Interface chemistry of a minibinder for a Burkholderiales helix-turn-helix protein

The target is a helix-turn-helix domain-containing protein from Burkholderiales, represented by a sequence that may be a single domain of it: MTPQEALQKVVSIVGSQSRLAREIGGGVRQAHVHYWLTQAPVVPAEHCPSIERIVNHEVLCEELNPRVDWSVLRRQRAPCRP

The site is mostly helical. It centres on target Gln30, Ala31, His32, His34 and Tyr35, flanked by Arg29 in a loop and by Leu37, Thr38 and Gln39, with Gln17 also contributing.

The starting binder has 71 residues in four helices: GLSEKQKEKLVDKIVENTRKAFPETSEEAARKNAEEMVEEFAEEGGKEAIYELAKEFGDFFKELAEIIEND

Structure prediction before any mutation:
């Protein structure tokens, strides 16, 4: 699933691009969401956690922006020391 | 301000852009979304809102700005 397809799934869950922009906040507009859906290579990393939270983890940061290593944030556990 | 003619042209272009990126999107769904976006532009100063997006992102939003200037 491409980042654009992942974000389209988010929009479908939320109901609209406009509503998603409102839920993200921080000056995000419907036009920004449209740009991410149609032109951007990935969803901007700073917005991925909020989007995942908005959709109750139905779409993941890894799906929205695979260029970032999200695994550190997800584990929150001490790795086995070598 | 956006005129009704400008709004209609903007909606048509946004629908075209959406369906190019997501060919399986219905015309109705794409148009509803485009109309909401144009309404937001109108609320935020009309062509100035579009010019700011064109400056920030370029590409598609420059096409929208061109529609307004060629009205």

All structures and binding outcomes here are predicted by computer, and none is measured. Target residues are labelled as such throughout, and all others belong to the binder. At the start, Met37, Phe41, Leu53 and Phe61 surround target Ala31, while Asn17 and Asn33 supply hydrogen bonds and Glu44 pairs with target Arg29.

Candidate 1 introduces Ile14Val, Ala21Leu, Glu36Arg and Glu40Phe, and is expected to reduce affinity sharply. The model cannot place it reliably, so only the old contacts offer clues. In helix 2, phenylalanine cannot reproduce the hydrogen bond from Glu40 to the backbone of target Gln30. In helix 1, leucine may crowd the spot where Ala21 meets target Thr38.

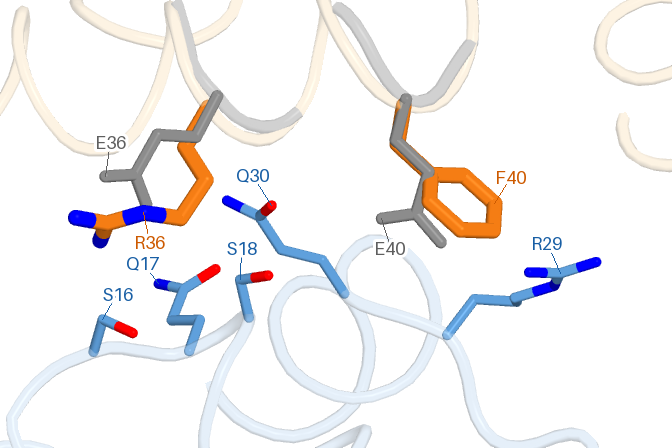
Glu40Phe and Glu36Arg are laid onto the earlier pose near target Ser18 and Gln30, with old side chains gray, new ones orange and target residues blue. Each close-up shows one of several predicted models, with close polar atoms joined by dashes; only those that persist from model to model count as bonds in the text.

Candidate 2, also made from the start, combines Ile14Gly, Met37Glu and Phe61Tyr for a large predicted loss. Again no dependable complex emerges. Glutamate puts a charge where Met37 lay against target Ala31 and His34, and glycine may weaken helix 1.

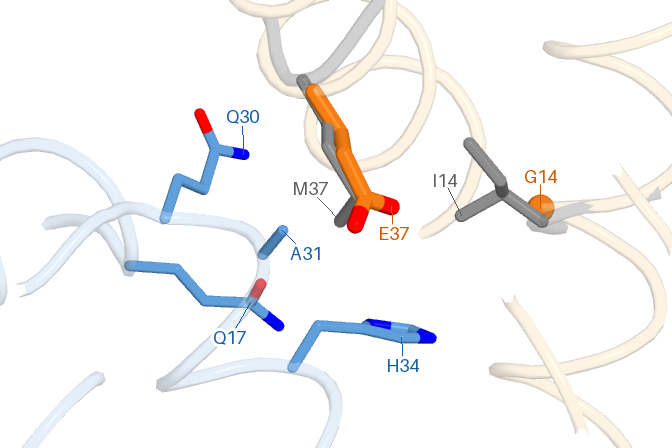
Met37Glu and Ile14Gly are overlaid on the earlier pose beside target Gln30, Ala31 and His34.

Candidate 3 carries Phe57Leu, Phe60Leu and Phe61Tyr, and is more likely to bind, by the model. In helix 4, Tyr61 keeps the ring's contacts with target Ala31 and Tyr35, and its hydroxyl adds a hydrogen bond to the target Ala31 backbone. Leu57 in helix 3 still rests on target His32 and Tyr35. Position 60 exchanges packing against target His34 and Gln39 for a backbone hydrogen bond to the latter. Glu56 and Asp59 gain hydrogen bonds to target His32 and Tyr35, respectively, though Glu40 loses its own. The richer polar network plausibly explains the gain, and all three mutations enter the running best.

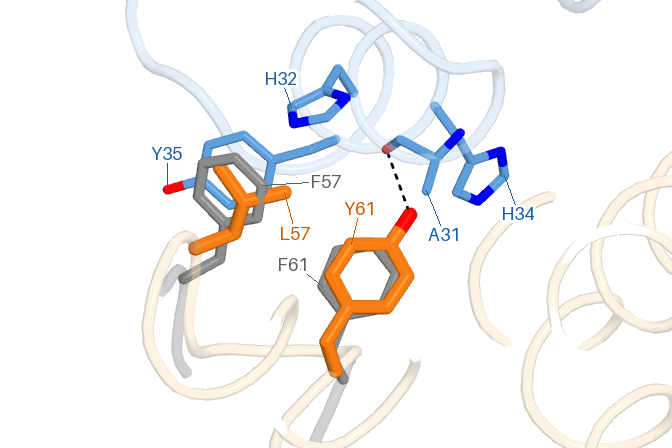
Phe61Tyr and Phe57Leu are shown with target Ala31, His32 and Tyr35.

Candidate 4 adds Phe22Met, Glu35Arg and Leu53Met, which together are expected to enhance affinity. Leu53 in helix 3 contacted target Ala31, whereas the longer, flexible methionine also reaches target His32. In the loop, Met22 keeps target Leu37 but gives up target Gln4 and Gln8. Asn17 stops packing against target Thr38, and position 35 has no stable contact either way. The reach of Met53 is a possible cause, though it is not isolated. This candidate becomes the running best.

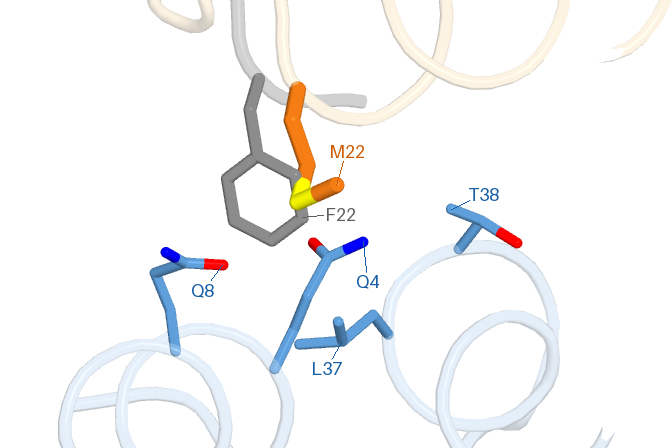
Phe22Met appears beside target Gln4, Gln8 and Leu37.

Candidate 5, with Phe41Val, Glu44Gln, Leu57Ile and Asp59Glu, gives a large predicted loss. Val41 in helix 2 no longer reaches target Ala31, and neutral Gln44 forfeits the salt bridge to target Arg29. Ile57 shifts from target His32 to target Ala31, while the longer Glu59 loses the loop's hydrogen bond to target Tyr35. The bonds from Asn17 and Tyr61 also disappear, suggesting that modest changes can jointly disturb the whole fit.

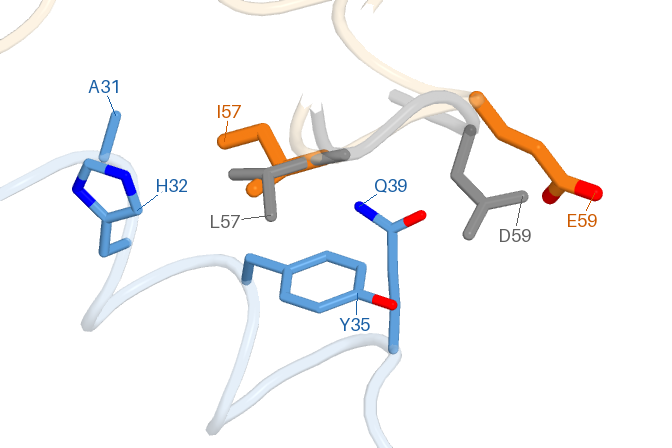
Leu57Ile and Asp59Glu are drawn with target Ala31, His32, Tyr35 and Gln39.

Candidate 6 makes Glu36Asp, Glu44Asp and Lys62Ser, leaving predicted affinity about unchanged. The shorter Asp44 still pairs with target Arg29, so charge appears to matter more than length. Position 36 only grazes the target, and position 62 has no lasting contact. Candidate 4 remains the running best.

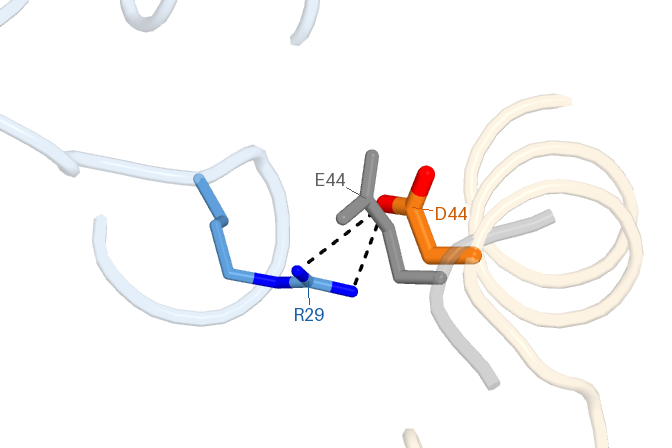
Glu44Asp is shown next to target Arg29.

Candidate 7 joins Glu28Ala to Glu36Asp and Lys62Ser, and is about as likely to bind as the running best, by the model. None of these positions engages the target closely, and the mutations are not kept. As in candidate 6, the backbone bond from Leu60 to target Gln39 vanishes, which suggests it is dispensable.

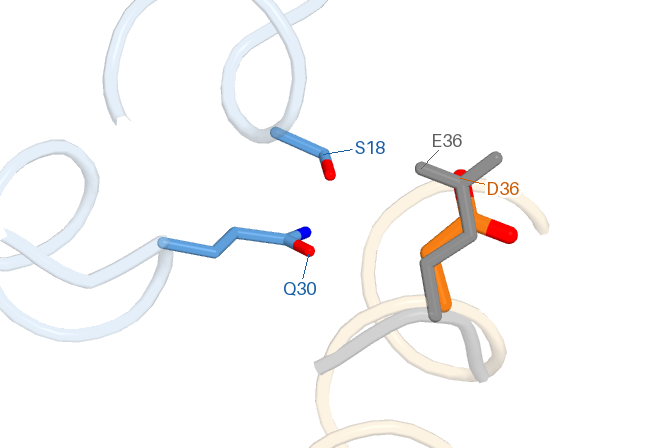
Glu36Asp appears with target Ser18 and Gln30.

Candidate 8 brings Glu56Thr, Leu57Val, Tyr61Phe and Glu69Ile, and is expected to reduce affinity greatly. The shorter Thr56 and Val57 both lose target His32. Phe61, lacking the hydroxyl, loses its bond to target Ala31 and also leaves target Tyr35, as does Asp59. Position 69 makes no stable contact, so the likely cause is the unravelling of the network gained in candidate 3.

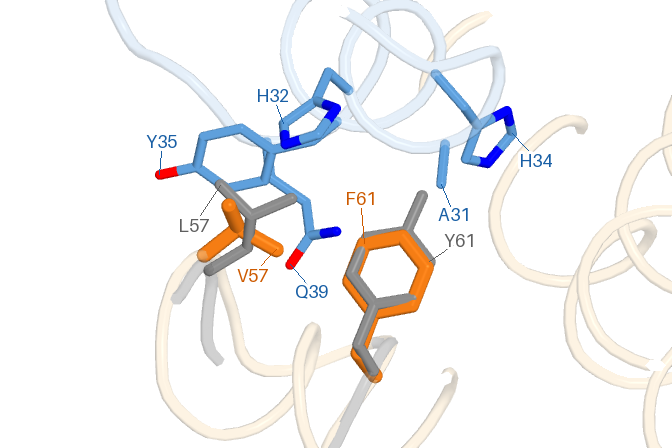
Tyr61Phe and Leu57Val are seen against target Ala31, His32 and Tyr35.

Candidate 9 contains Leu57Asn, Tyr61Phe and Ala65Tyr, and is much less likely to bind, by the model. Polar Asn57 retains only target Tyr35, Phe61 retains only target Ala31, and Tyr65 finds no partner. Glu56 and Asp59 lose their side-chain hydrogen bonds without being mutated, implying that positions 57 and 61 may help align their neighbours.

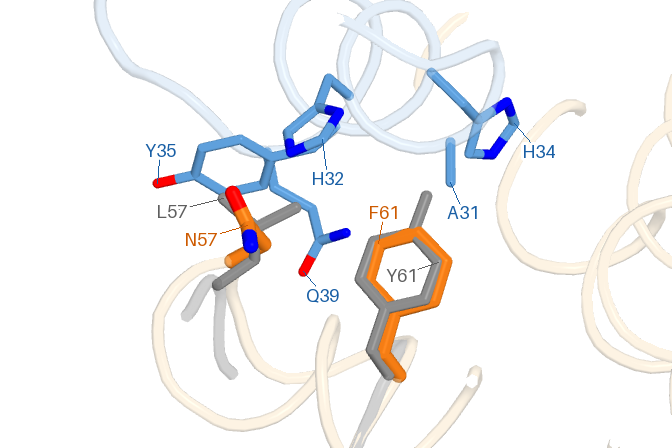
Tyr61Phe and Leu57Asn are drawn beside target Ala31, His32 and Tyr35.

Candidate 10 applies Asn17Ser, Met22Asp, Phe41His and Tyr61Phe, and the predicted loss is large. Its placement is uncertain. The mutations plausibly remove hydrogen bonds to target His34 and Ala31 while setting polar groups against the nonpolar side chains of target Leu37 and Ala31.

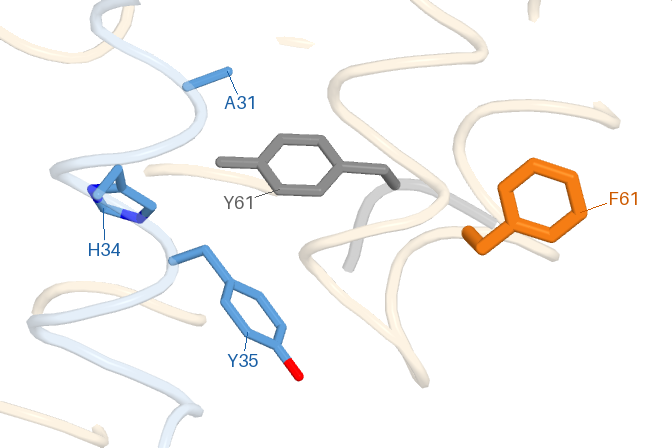
Tyr61Phe is superimposed on the earlier pose near target Ala31, His34 and Tyr35.

Candidate 11, bearing Glu36Tyr, Glu56Gln, Asp59Asn and Leu60Ile, is expected to reduce affinity substantially. Gln56 keeps the bond to target His32, and Tyr36 stays marginal. Asn59 still contacts target Tyr35 but loses the hydrogen bond, perhaps because an amide is a weaker acceptor than a carboxylate. Ile60 packs against target Gln39 in place of the backbone bond. These small shifts only partly explain so large a drop.

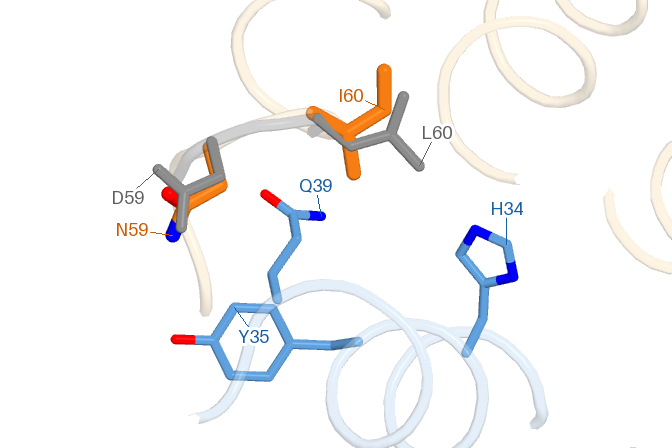
Asp59Asn and Leu60Ile appear with target Tyr35 and Gln39.

Candidate 12 combines Ala21Leu, Glu36Thr, Leu60Ser and Tyr61Trp, and the model finds it far less likely to bind. No trustworthy pose results. Tryptophan lacks the hydroxyl that bonded to target Ala31, and both it and Leu21 may be too bulky for their places.

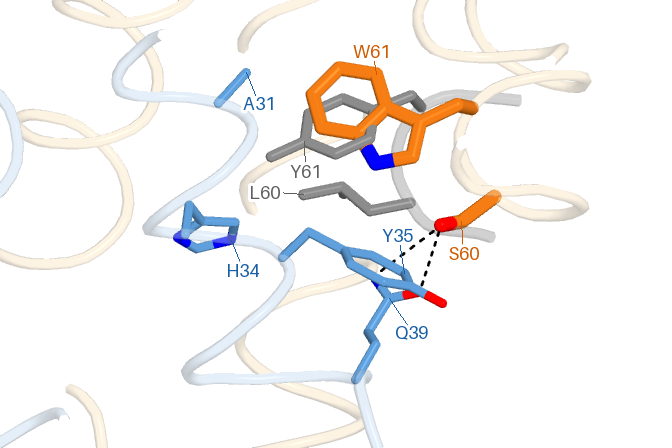
Tyr61Trp and Leu60Ser are shown with target Ala31, Tyr35 and Gln39.

Candidate 13 introduces Ala21Arg, Glu36Arg and Leu60Lys, giving a steep predicted loss. The binding geometry is unresolved. Long cationic side chains may fit poorly beside target Thr38 and Gln39, where alanine and leucine sat before.

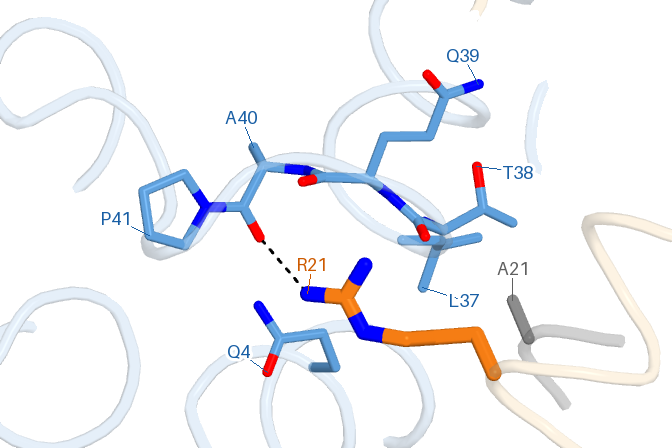
Ala21Arg is drawn near target Leu37, Thr38 and Gln39.

Candidate 14 carries Ala21Phe, Met37Tyr and Glu44Gln, and is expected to reduce affinity markedly. Both rings add contacts, Phe21 with target Gln39 and Tyr37 with target Gln30. However, Gln44 loses target Arg29, and Asn33 loses its hydrogen bonds to target Gln17 and Gln30. Extra bulk may displace helix 2, costing more than the new packing supplies.

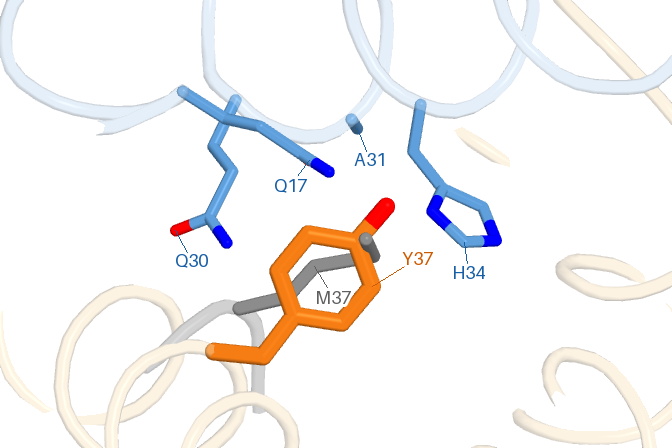
Met37Tyr appears among target Gln17, Gln30, Ala31 and His34.

Candidate 15, with Ala21His, Met37Thr and Met53Asp, is far less likely to bind, by the model. Each new residue finds a polar partner: His21 the backbone of target Thr38, Thr37 target Gln30, and Asp53 target Arg29. Yet the methionine packing around target Ala31 is gone, along with hydrogen bonds from Asn33, Glu56 and Asp59. The new polar contacts seem a poor substitute for that nonpolar cover.

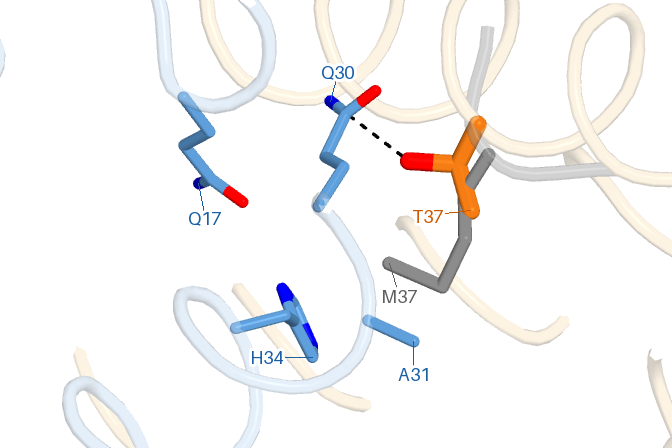
Met37Thr is shown beside target Gln30, Ala31 and His34.

Candidate 16 makes Glu44Asp, Leu57Asp and Tyr61Ile, for a large predicted loss. Asp57 leaves target His32 and Tyr35, Ile61 only brushes target Ala31, and Asp59 loses target Tyr35. Since Asp44 keeps its salt bridge and was tolerated in candidate 6, the other two mutations are the probable cause.

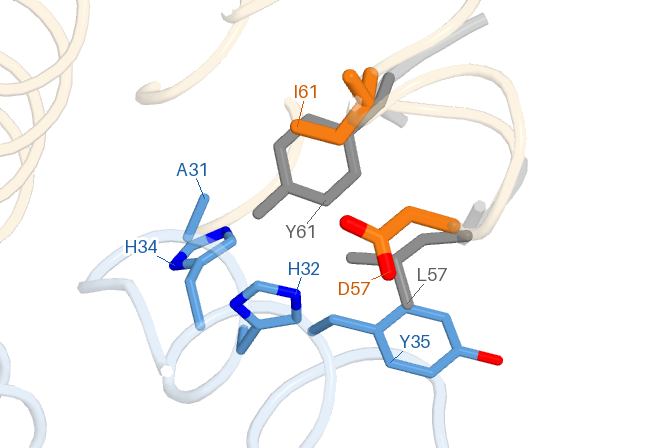
Tyr61Ile and Leu57Asp are seen with target Ala31, His32 and Tyr35.

Candidate 17 applies Asn17Gln, Thr18Ile and Asp59Tyr, and is expected to reduce affinity strongly. Gln17 preserves the hydrogen bond to target His34, and Ile18 makes closer contact there than threonine did. Tyr59, however, loses target Tyr35 and Gln39, and Met37 slips off target Ala31. As in candidates 5 and 11, replacing Asp59 may be costly.

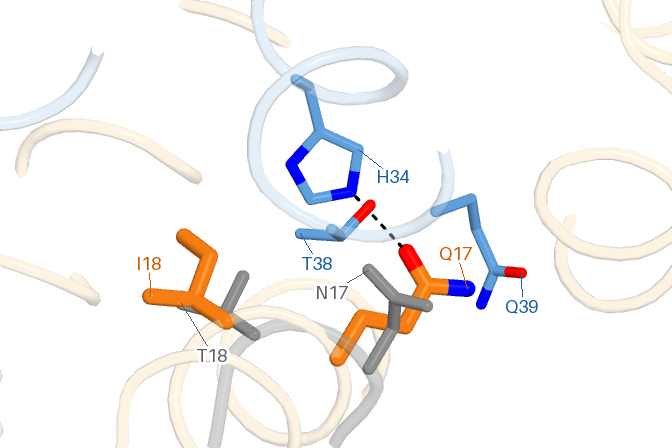
Asn17Gln and Thr18Ile appear near target His34 and Thr38.

Candidate 18, still built on candidate 4, introduces Lys5Arg, Glu36Asp, Glu43Arg and Glu44Asp, and yields a predicted gain. Asp44 holds the salt bridge to target Arg29 without the former packing, Asp36 skims target Gln30, and neither arginine has a stable target contact. These contacts do not explain the gain. The two aspartates also appeared in the neutral candidate 6, which hints at an indirect role for the arginines. All four mutations are kept.

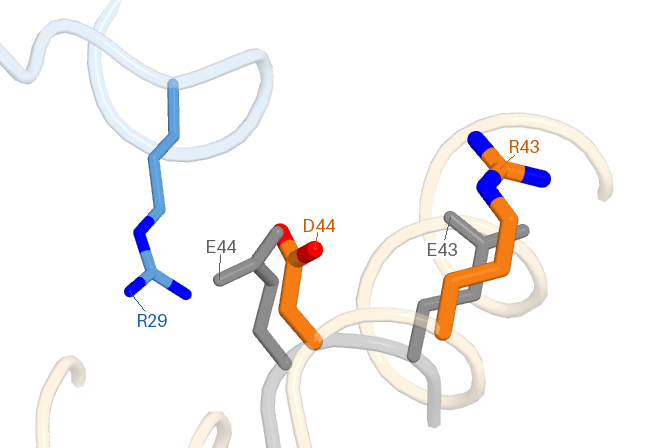
Glu44Asp and Glu43Arg are drawn with target Arg29.

Candidate 18, which includes the mutations of candidates 3 and 4, is the overall best. Its interface is confidently modelled, and it is predicted to be far more likely to bind than the start: GLSERQKEKLVDKIVENTRKAMPETSEEAARKNARDMVEEFARDGGKEAIYEMAKELGDLYKELAEIIEND

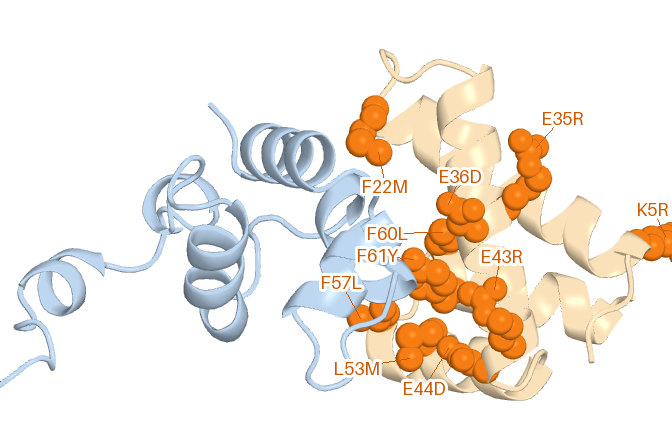
The final complex shows the target in pale blue and the binder in pale orange, with side chains that differ from the start as orange spheres.

The predictions favor a binder that encloses target Ala31 with nonpolar side chains, here Met37, Phe41 and Met53, and lays Leu57 across target His32 and Tyr35. Tyrosine suits position 61 because it combines ring packing with a hydrogen bond to the target backbone. Around this centre, they favor Asn17 for target His34, Asn33 for target Gln17 and Gln30, Glu56 for target His32, and Asp59 for target Tyr35. Either acidic residue at position 44 can pair with target Arg29, joined in the final design by Glu52, while Met22 covers target Leu37.

Because mutations came in groups, the cautions are inferences. The predictions favor keeping position 21 small, avoiding short polar or charged residues at 37, 53 and 57, and retaining the acids at 44 and 59 and the hydroxyl at 61. New contacts elsewhere are not expected to compensate for disturbing the central packing and the hydrogen bonds around it.